Student: The target is a bacterial protein containing a DUF5678 domain, with this sequence: MQTMSMSSDFDLTAFAEKAERIYAERYKADFEKLYHGKIVAIEPESGECFLGDSKMAAAISAKKRFPGGVFHFIRVGHQAMYKRR

The starting binder is an antibody Fv, numbered sequentially along each chain: VH: EVQLVESGGGLVQPGGSLRLSCVASGLTISRKSMSWVRQAPGKGLEWVSAIRSTGGSTYYSDSVKGRFTISRDSSMNTLYLQMDSLRVEDTAVYFCARALSVYINSDGGLNYQLLYWGQGTLVTVSS VL: QSVVTQPPSVSAAPGQKVTISCSGGSFGSPYNVVSWYQQLPGTAPKLLIYDNDKRPSGIPDRFSGSKSGTSATLDITGLQTGDEADYYCGTWDNKLSTYVFGGGTKLTVL

Where is the site?

Tutor: It spans the target's helical stretch E25 to L34, neighbouring Y35, the strand G47 to L51, and another helix bearing S61 and R65. Heavy-chain CDR-H3 lies along the strand, while heavy-chain R52 and R98 form salt bridges with target E48 and D30. All structures and binding outcomes here are predictions, with no measurements behind them.

Student: The first trial is heavy-chain V102Y/Y103W. Does predicted binding rise, fall or hold?

Tutor: It rises, and this design becomes the incumbent. The pose shifts. V102 only grazed target Y27, but Y102 takes over the patch that Y103 occupied, target F31, Y35, C49 and L51, and hydrogen-bonds to Y35. W103 lies against target E48, F50 and R65, hydrogen-bonds to E48, and pairs its backbone with C49 and L51. Two rings now cover separate surfaces, which probably outweighs the contacts that heavy-chain I104 surrenders.

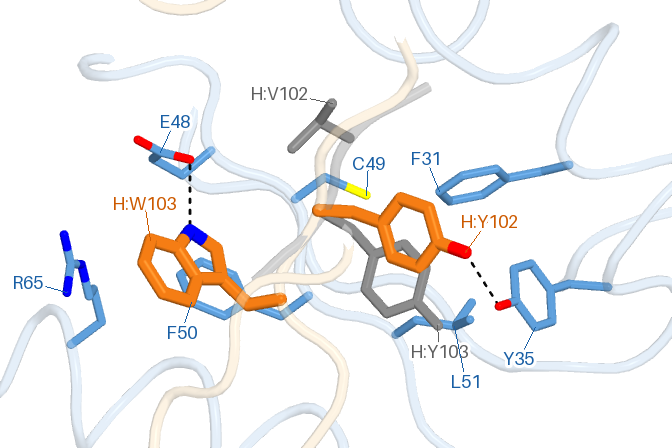
Heavy-chain V102Y/Y103W near target F31, Y35, E48 to L51 and R65, with old side chains gray, new ones orange and target residues blue. Here and below, any dashes link polar atoms that lie close in one sampled model; a bond that most other predictions lack is treated as absent in the text.

Student: Briefly, heavy-chain R31E/S53Q and predicted binding?

Tutor: Little effect, so the incumbent stays. In CDR-H1, R31 rested against target E25. E31 gains a salt bridge with target R26 but puts its negative charge near E25, so attraction and repulsion may cancel. In CDR-H2, Q53 keeps serine's contact with R26 and adds a hydrogen bond to target Y27, without evident benefit.

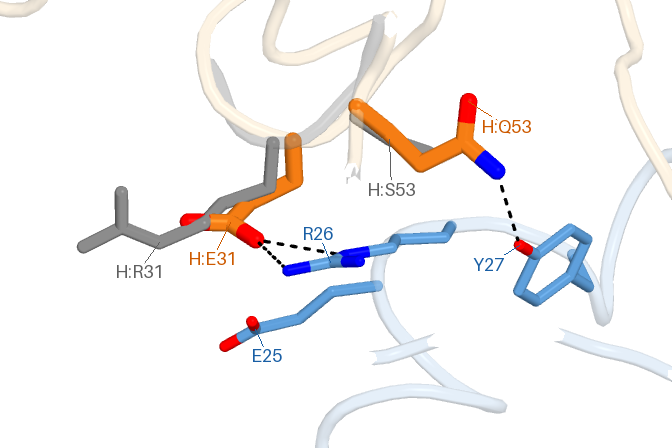
Heavy-chain R31E/S53Q beside target E25, R26 and Y27.

Student: Is heavy-chain R52E/S53W/Y102A with light-chain Y50I good or bad news?

Tutor: Very bad news: predicted binding drops sharply, and the antibody cannot be placed reliably, so only the old contacts can guide us. R52E turns the partner of target E48 into a like charge, and S53W adds bulk near target R26. Y102A removes the ring from the hydrophobic patch, while Y50I removes another from target L34 and Y35, along with its hydrogen bond. Any of these could be responsible.

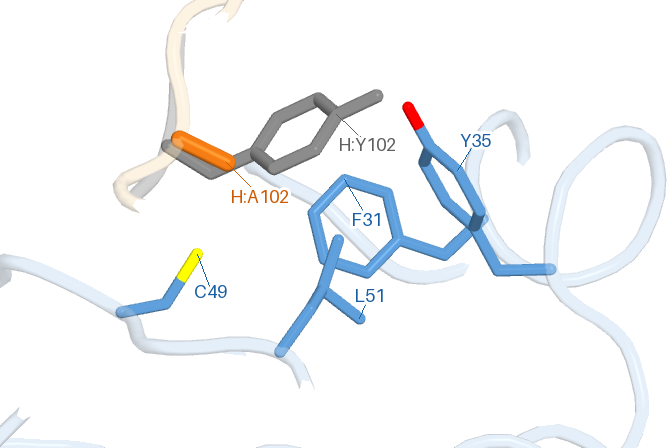
Heavy-chain Y102A with target F31, Y35, C49 and L51.

Student: Does heavy-chain L100G/I104N make a better binder?

Tutor: No, a far worse one is predicted, with an uncertain binding mode. In the incumbent, L100 nestles against target Y27, D30 and F31, and I104 against L51. Glycine has no side chain and asparagine is polar, so the likely cost is lost hydrophobic contact on both sides of the aromatic pair.

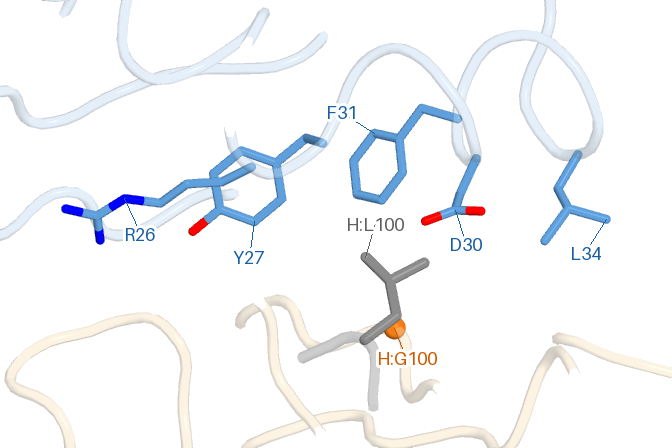
Heavy-chain L100G among target R26, Y27, D30, F31 and L34.

Student: Tell me whether heavy-chain R31Y/T54Y with light-chain D51W raises, lowers or preserves predicted binding.

Tutor: It lowers it, and no dependable pose emerges. R31 touched target E25, T54 sat against S46 and E48, and D51, in CDR-L2, hydrogen-bonded to Y35. Large rings may crowd the places held by threonine and aspartate, though the three mutations cannot be judged separately.

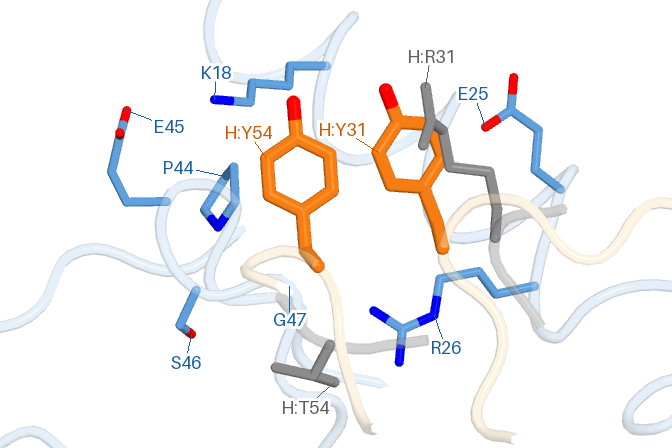
Heavy-chain R31Y/T54Y near target E25, R26 and P44 to G47.

Student: In short, how does heavy-chain W103R/N105S/D107V with light-chain K54V affect predicted binding?

Tutor: It impairs it severely, leaving the placement unresolved. N105 bonded to target S61 through its backbone, D107 only brushed K64, and light-chain K54 touched Y35. W103 had the most extensive contacts, making its loss the leading suspect. Arginine could in principle pair with target E48, but it lacks the broad indole ring and would bring positive charge toward R65.

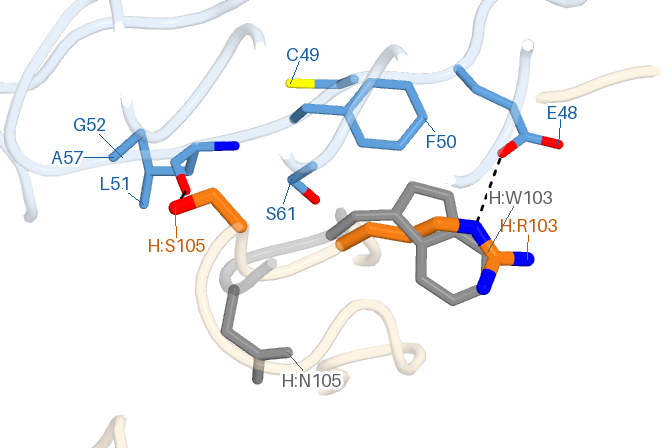
Heavy-chain W103R/N105S beside target E48 to G52, A57 and S61.

Student: What news does heavy-chain R31Q/L115E bring?

Tutor: Bad news: modelled binding falls a long way, with no trustworthy pose. R31Q removes a positive charge beside target E25, although R31E did so without apparent harm. That points toward L115E, at the base of CDR-H3, which replaces a leucine touching target D30 with a carboxylate that could repel it.

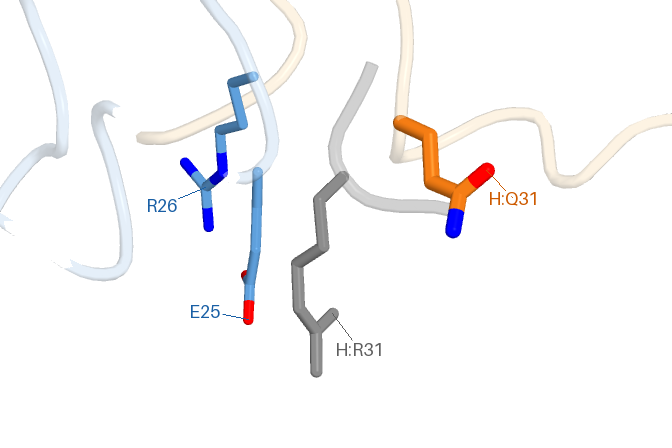
Heavy-chain R31Q beside target E25 and R26.

Student: Is the binder any better with heavy-chain S53Q/T54K?

Tutor: No, it is predicted to be worse. Q53 again touches target R26 and hydrogen-bonds to Y27. K54 abandons threonine's contacts with target S46 and E48 and ends up beside R26, positive against positive. The backbone bond from heavy-chain N105 to target S61 also disappears. Since S53Q was tolerated earlier, lysine is the likelier cause.

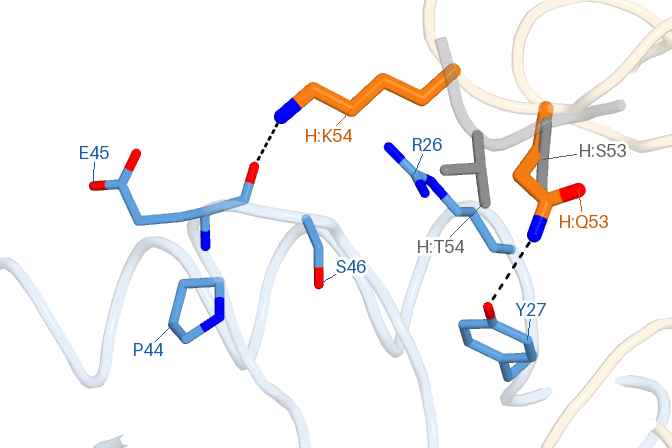
Heavy-chain S53Q/T54K near target R26, Y27 and P44 to S46, with the old binder superimposed on the new pose.

Student: Does heavy-chain K32Y/N105G/S106P raise, lower or preserve predicted binding?

Tutor: It raises it greatly, giving a new incumbent. The contacts do not explain why. Y32 loses lysine's hydrogen bond to the backbone of target E25 and only skims that helix. G105 keeps the backbone bond to target S61, and P106, like the serine, hardly reaches I60 and K64. Heavy-chain R98 and Y116 even lose hydrogen bonds. Perhaps glycine and proline favor the bound shape of CDR-H3, since one permits tight turns and the other restricts the backbone.

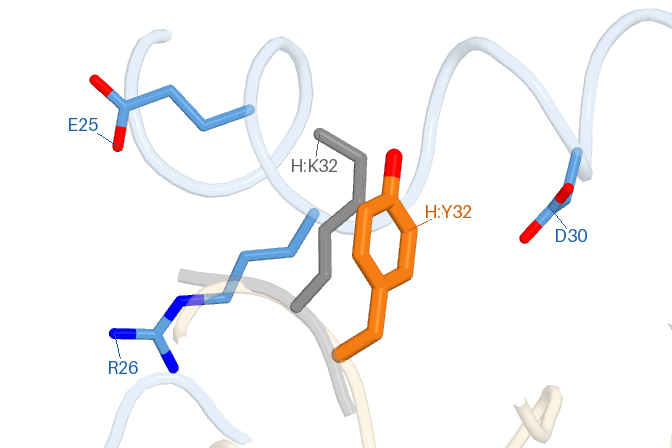
Heavy-chain K32Y beside target E25, R26 and D30.

Student: Briefly, heavy-chain Y32W/R98K/Y102M/Y116F?

Tutor: It badly impairs predicted binding, and the pose becomes unreliable. Y32 and Y116 made only slight contact, whereas R98 formed the salt bridge with target D30 and Y102 covered the F31 patch. Lysine keeps the charge but has different reach and geometry. Methionine stays hydrophobic but lacks both the ring and the hydroxyl for target Y35. These seemingly mild substitutions may therefore weaken two anchors at once.

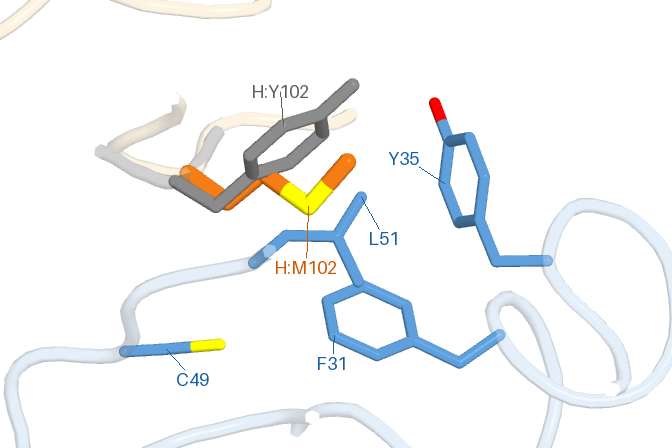
Heavy-chain Y102M with target F31, Y35, C49 and L51.

Student: Frankly, is heavy-chain R31D/G105H good or bad news?

Tutor: Bad news, as predicted binding suffers heavily. R31 lay against target E25 and R26. D31 retains only the R26 contact and sets a like charge near E25, without the salt bridge that glutamate managed. H105 preserves the backbone bond to target S61, but may strain a turn suited to glycine. Either or both could matter.

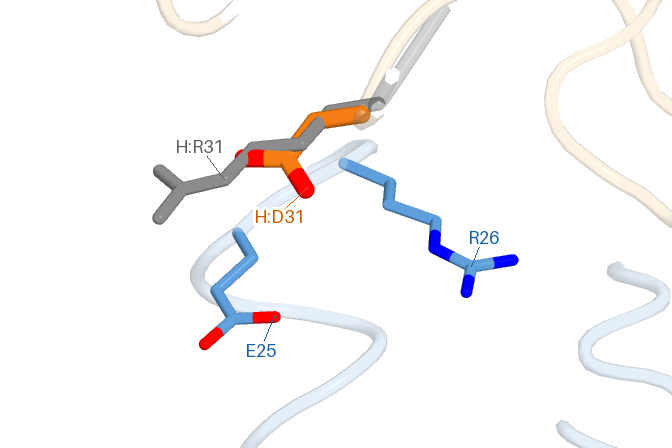
Heavy-chain R31D beside target E25 and R26.

Student: Does heavy-chain R31N with light-chain K95S make this a better binder?

Tutor: Yes, it does in the predictions, and both mutations join the incumbent. N31 keeps arginine's contacts with target E25 and R26 and adds a hydrogen bond to the E25 backbone. A neutral amide plausibly suits these adjacent opposite charges because it repels neither. Light-chain position 95, in CDR-L3, has no consistent target contact before or after, though an indirect contribution remains possible.

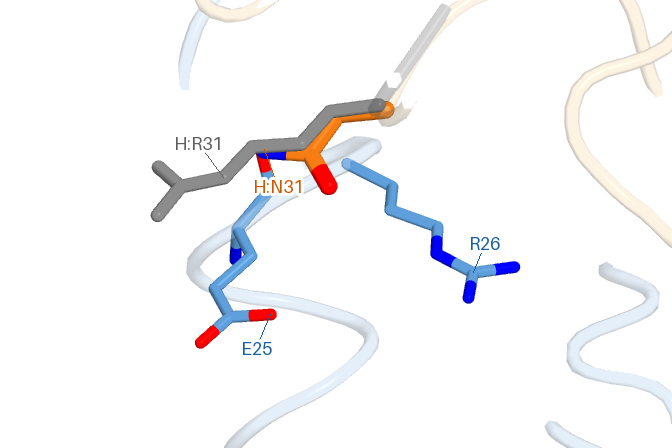
Heavy-chain R31N beside target E25 and R26.

Student: With heavy-chain G55R/S57T/G109R/Q113I, does predicted binding go up, go down or hold?

Tutor: It goes up, and all four mutations are carried forward. R55 newly brushes target S46, positions 57 and 109 still make no lasting contact, and I113 grazes Y35 as glutamine did. Elsewhere, heavy-chain L115 gains contact with target L34, while light-chain D51 loses its hydrogen bond to Y35. These small changes leave the gain largely unexplained.

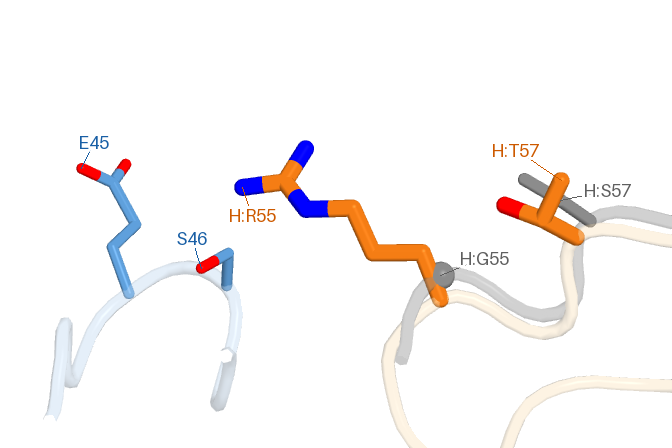
Heavy-chain G55R/S57T near target E45 and S46.

Student: In brief, heavy-chain N31Y/S101T and predicted binding?

Tutor: No real effect, and the incumbent stands. Y31 rests against target E25 and R26 just as asparagine does, and T101, like serine, scarcely reaches Y27. The extra bulk finds no new partners. Tyrosine seems acceptable at position 31, which suggests that the earlier loss involving R31Y came from its companion mutations.

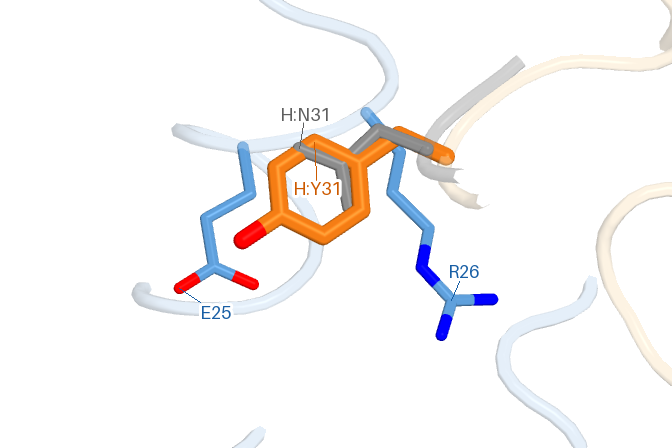
Heavy-chain N31Y beside target E25 and R26.

Student: Is heavy-chain L115F with light-chain D51Y welcome or unwelcome news?

Tutor: Unwelcome: predicted binding declines. L115 fitted against target D30 and L34, whereas F115 only glances off L34. Y51 touches target Y35, as aspartate already did. A flat ring probably fits this part of the helix less well than branched leucine, and the tyrosine offers no visible compensation.

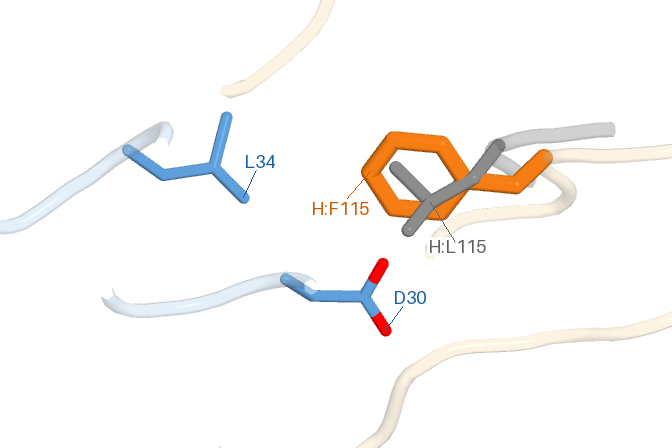
Heavy-chain L115F beside target D30 and L34.

Student: Does heavy-chain Y32L/Y102T improve the binder?

Tutor: No, it is predicted to be a worse one. L32 makes firmer contact with target R26 than tyrosine did, and heavy-chain R98, heavy-chain Y116 and light-chain D51 regain hydrogen bonds. But T102 reaches only target F31 and C49, losing L51 and both the contact and the hydrogen bond with Y35. Heavy-chain N31 also leaves target E25. Filling the hydrophobic patch appears to matter more than those scattered polar gains.

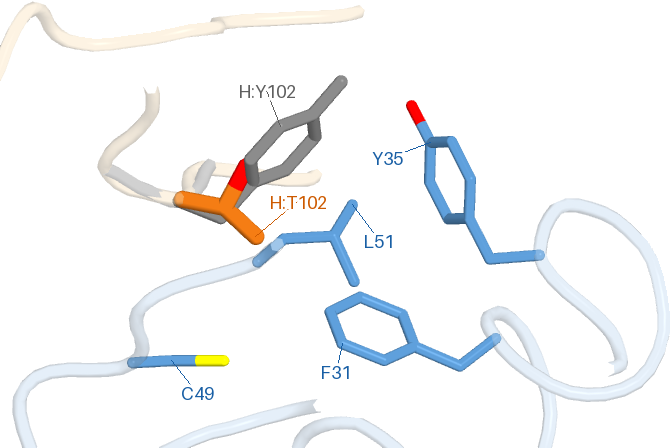
Heavy-chain Y32L/Y102T, shown at position 102 with target F31, Y35, C49 and L51.

Student: Say whether heavy-chain L115H with light-chain D51F raises, lowers or preserves predicted binding.

Tutor: It lowers it steeply. H115 has no steady hold on the target, and F51 moves from target Y35 to D30 and L34, leucine's former partners. Some contacts form elsewhere, but heavy-chain R98 loses its salt bridge to D30 and heavy-chain L100 leaves target F31. The mutations seem to displace the antibody from its anchors.

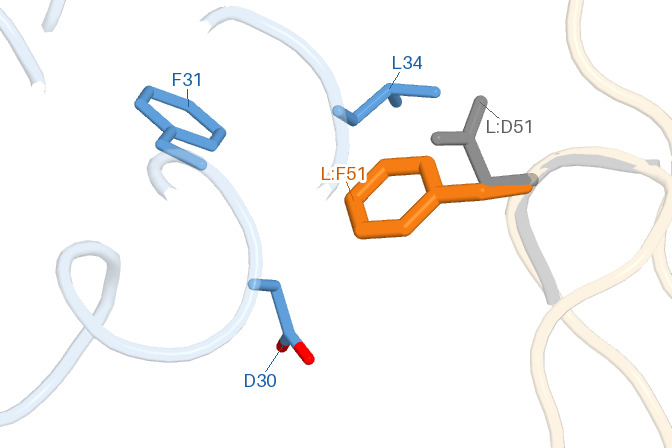
Light-chain D51F near target D30, F31 and L34, with the old binder superimposed on the new pose.

Student: Which design is best overall?

Tutor: The incumbent carrying heavy-chain R31N/K32Y/G55R/S57T/V102Y/Y103W/N105G/S106P/G109R/Q113I and light-chain K95S. It is predicted to bind far better than the starting antibody, with a confidently modelled interface. Its sequence is: VH: EVQLVESGGGLVQPGGSLRLSCVASGLTISNYSMSWVRQAPGKGLEWVSAIRSTRGTTYYSDSVKGRFTISRDSSMNTLYLQMDSLRVEDTAVYFCARALSYWIGPDGRLNYILLYWGQGTLVTVSS VL: QSVVTQPPSVSAAPGQKVTISCSGGSFGSPYNVVSWYQQLPGTAPKLLIYDNDKRPSGIPDRFSGSKSGTSATLDITGLQTGDEADYYCGTWDNSLSTYVFGGGTKLTVL

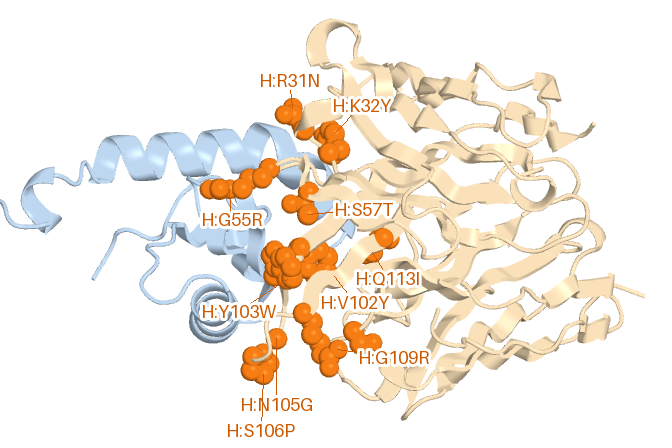
The whole final complex, with the target pale blue, the binder pale orange and side chains that differ from the start as orange spheres.

Student: What does this target want from a binder?

Tutor: The predictions favor two adjacent heavy-chain aromatics: Y102 on the patch formed by target F31, Y35, C49 and L51, and W103 along the E48 to L51 strand. Hydrophobic L100 and I104 flank them, and the G105 and P106 stretch keeps the loop near target S61. Heavy-chain R52 and R98 supply positive partners for target E48 and D30, with compact T54 beside E48. Heavy-chain L115 and light-chain Y50 cover target L34. Heavy-chain position 31 is more forgiving, with neutral asparagine or tyrosine both serving.

The predictions disfavor designs that remove either central ring, put lysine or tyrosine at heavy-chain 54, replace heavy-chain L115, or put an aromatic at light-chain 51. Uncompensated like charges near target E25, R26, D30 or E48 also look risky. Because the mutations came in groups, each single-position preference remains an inference.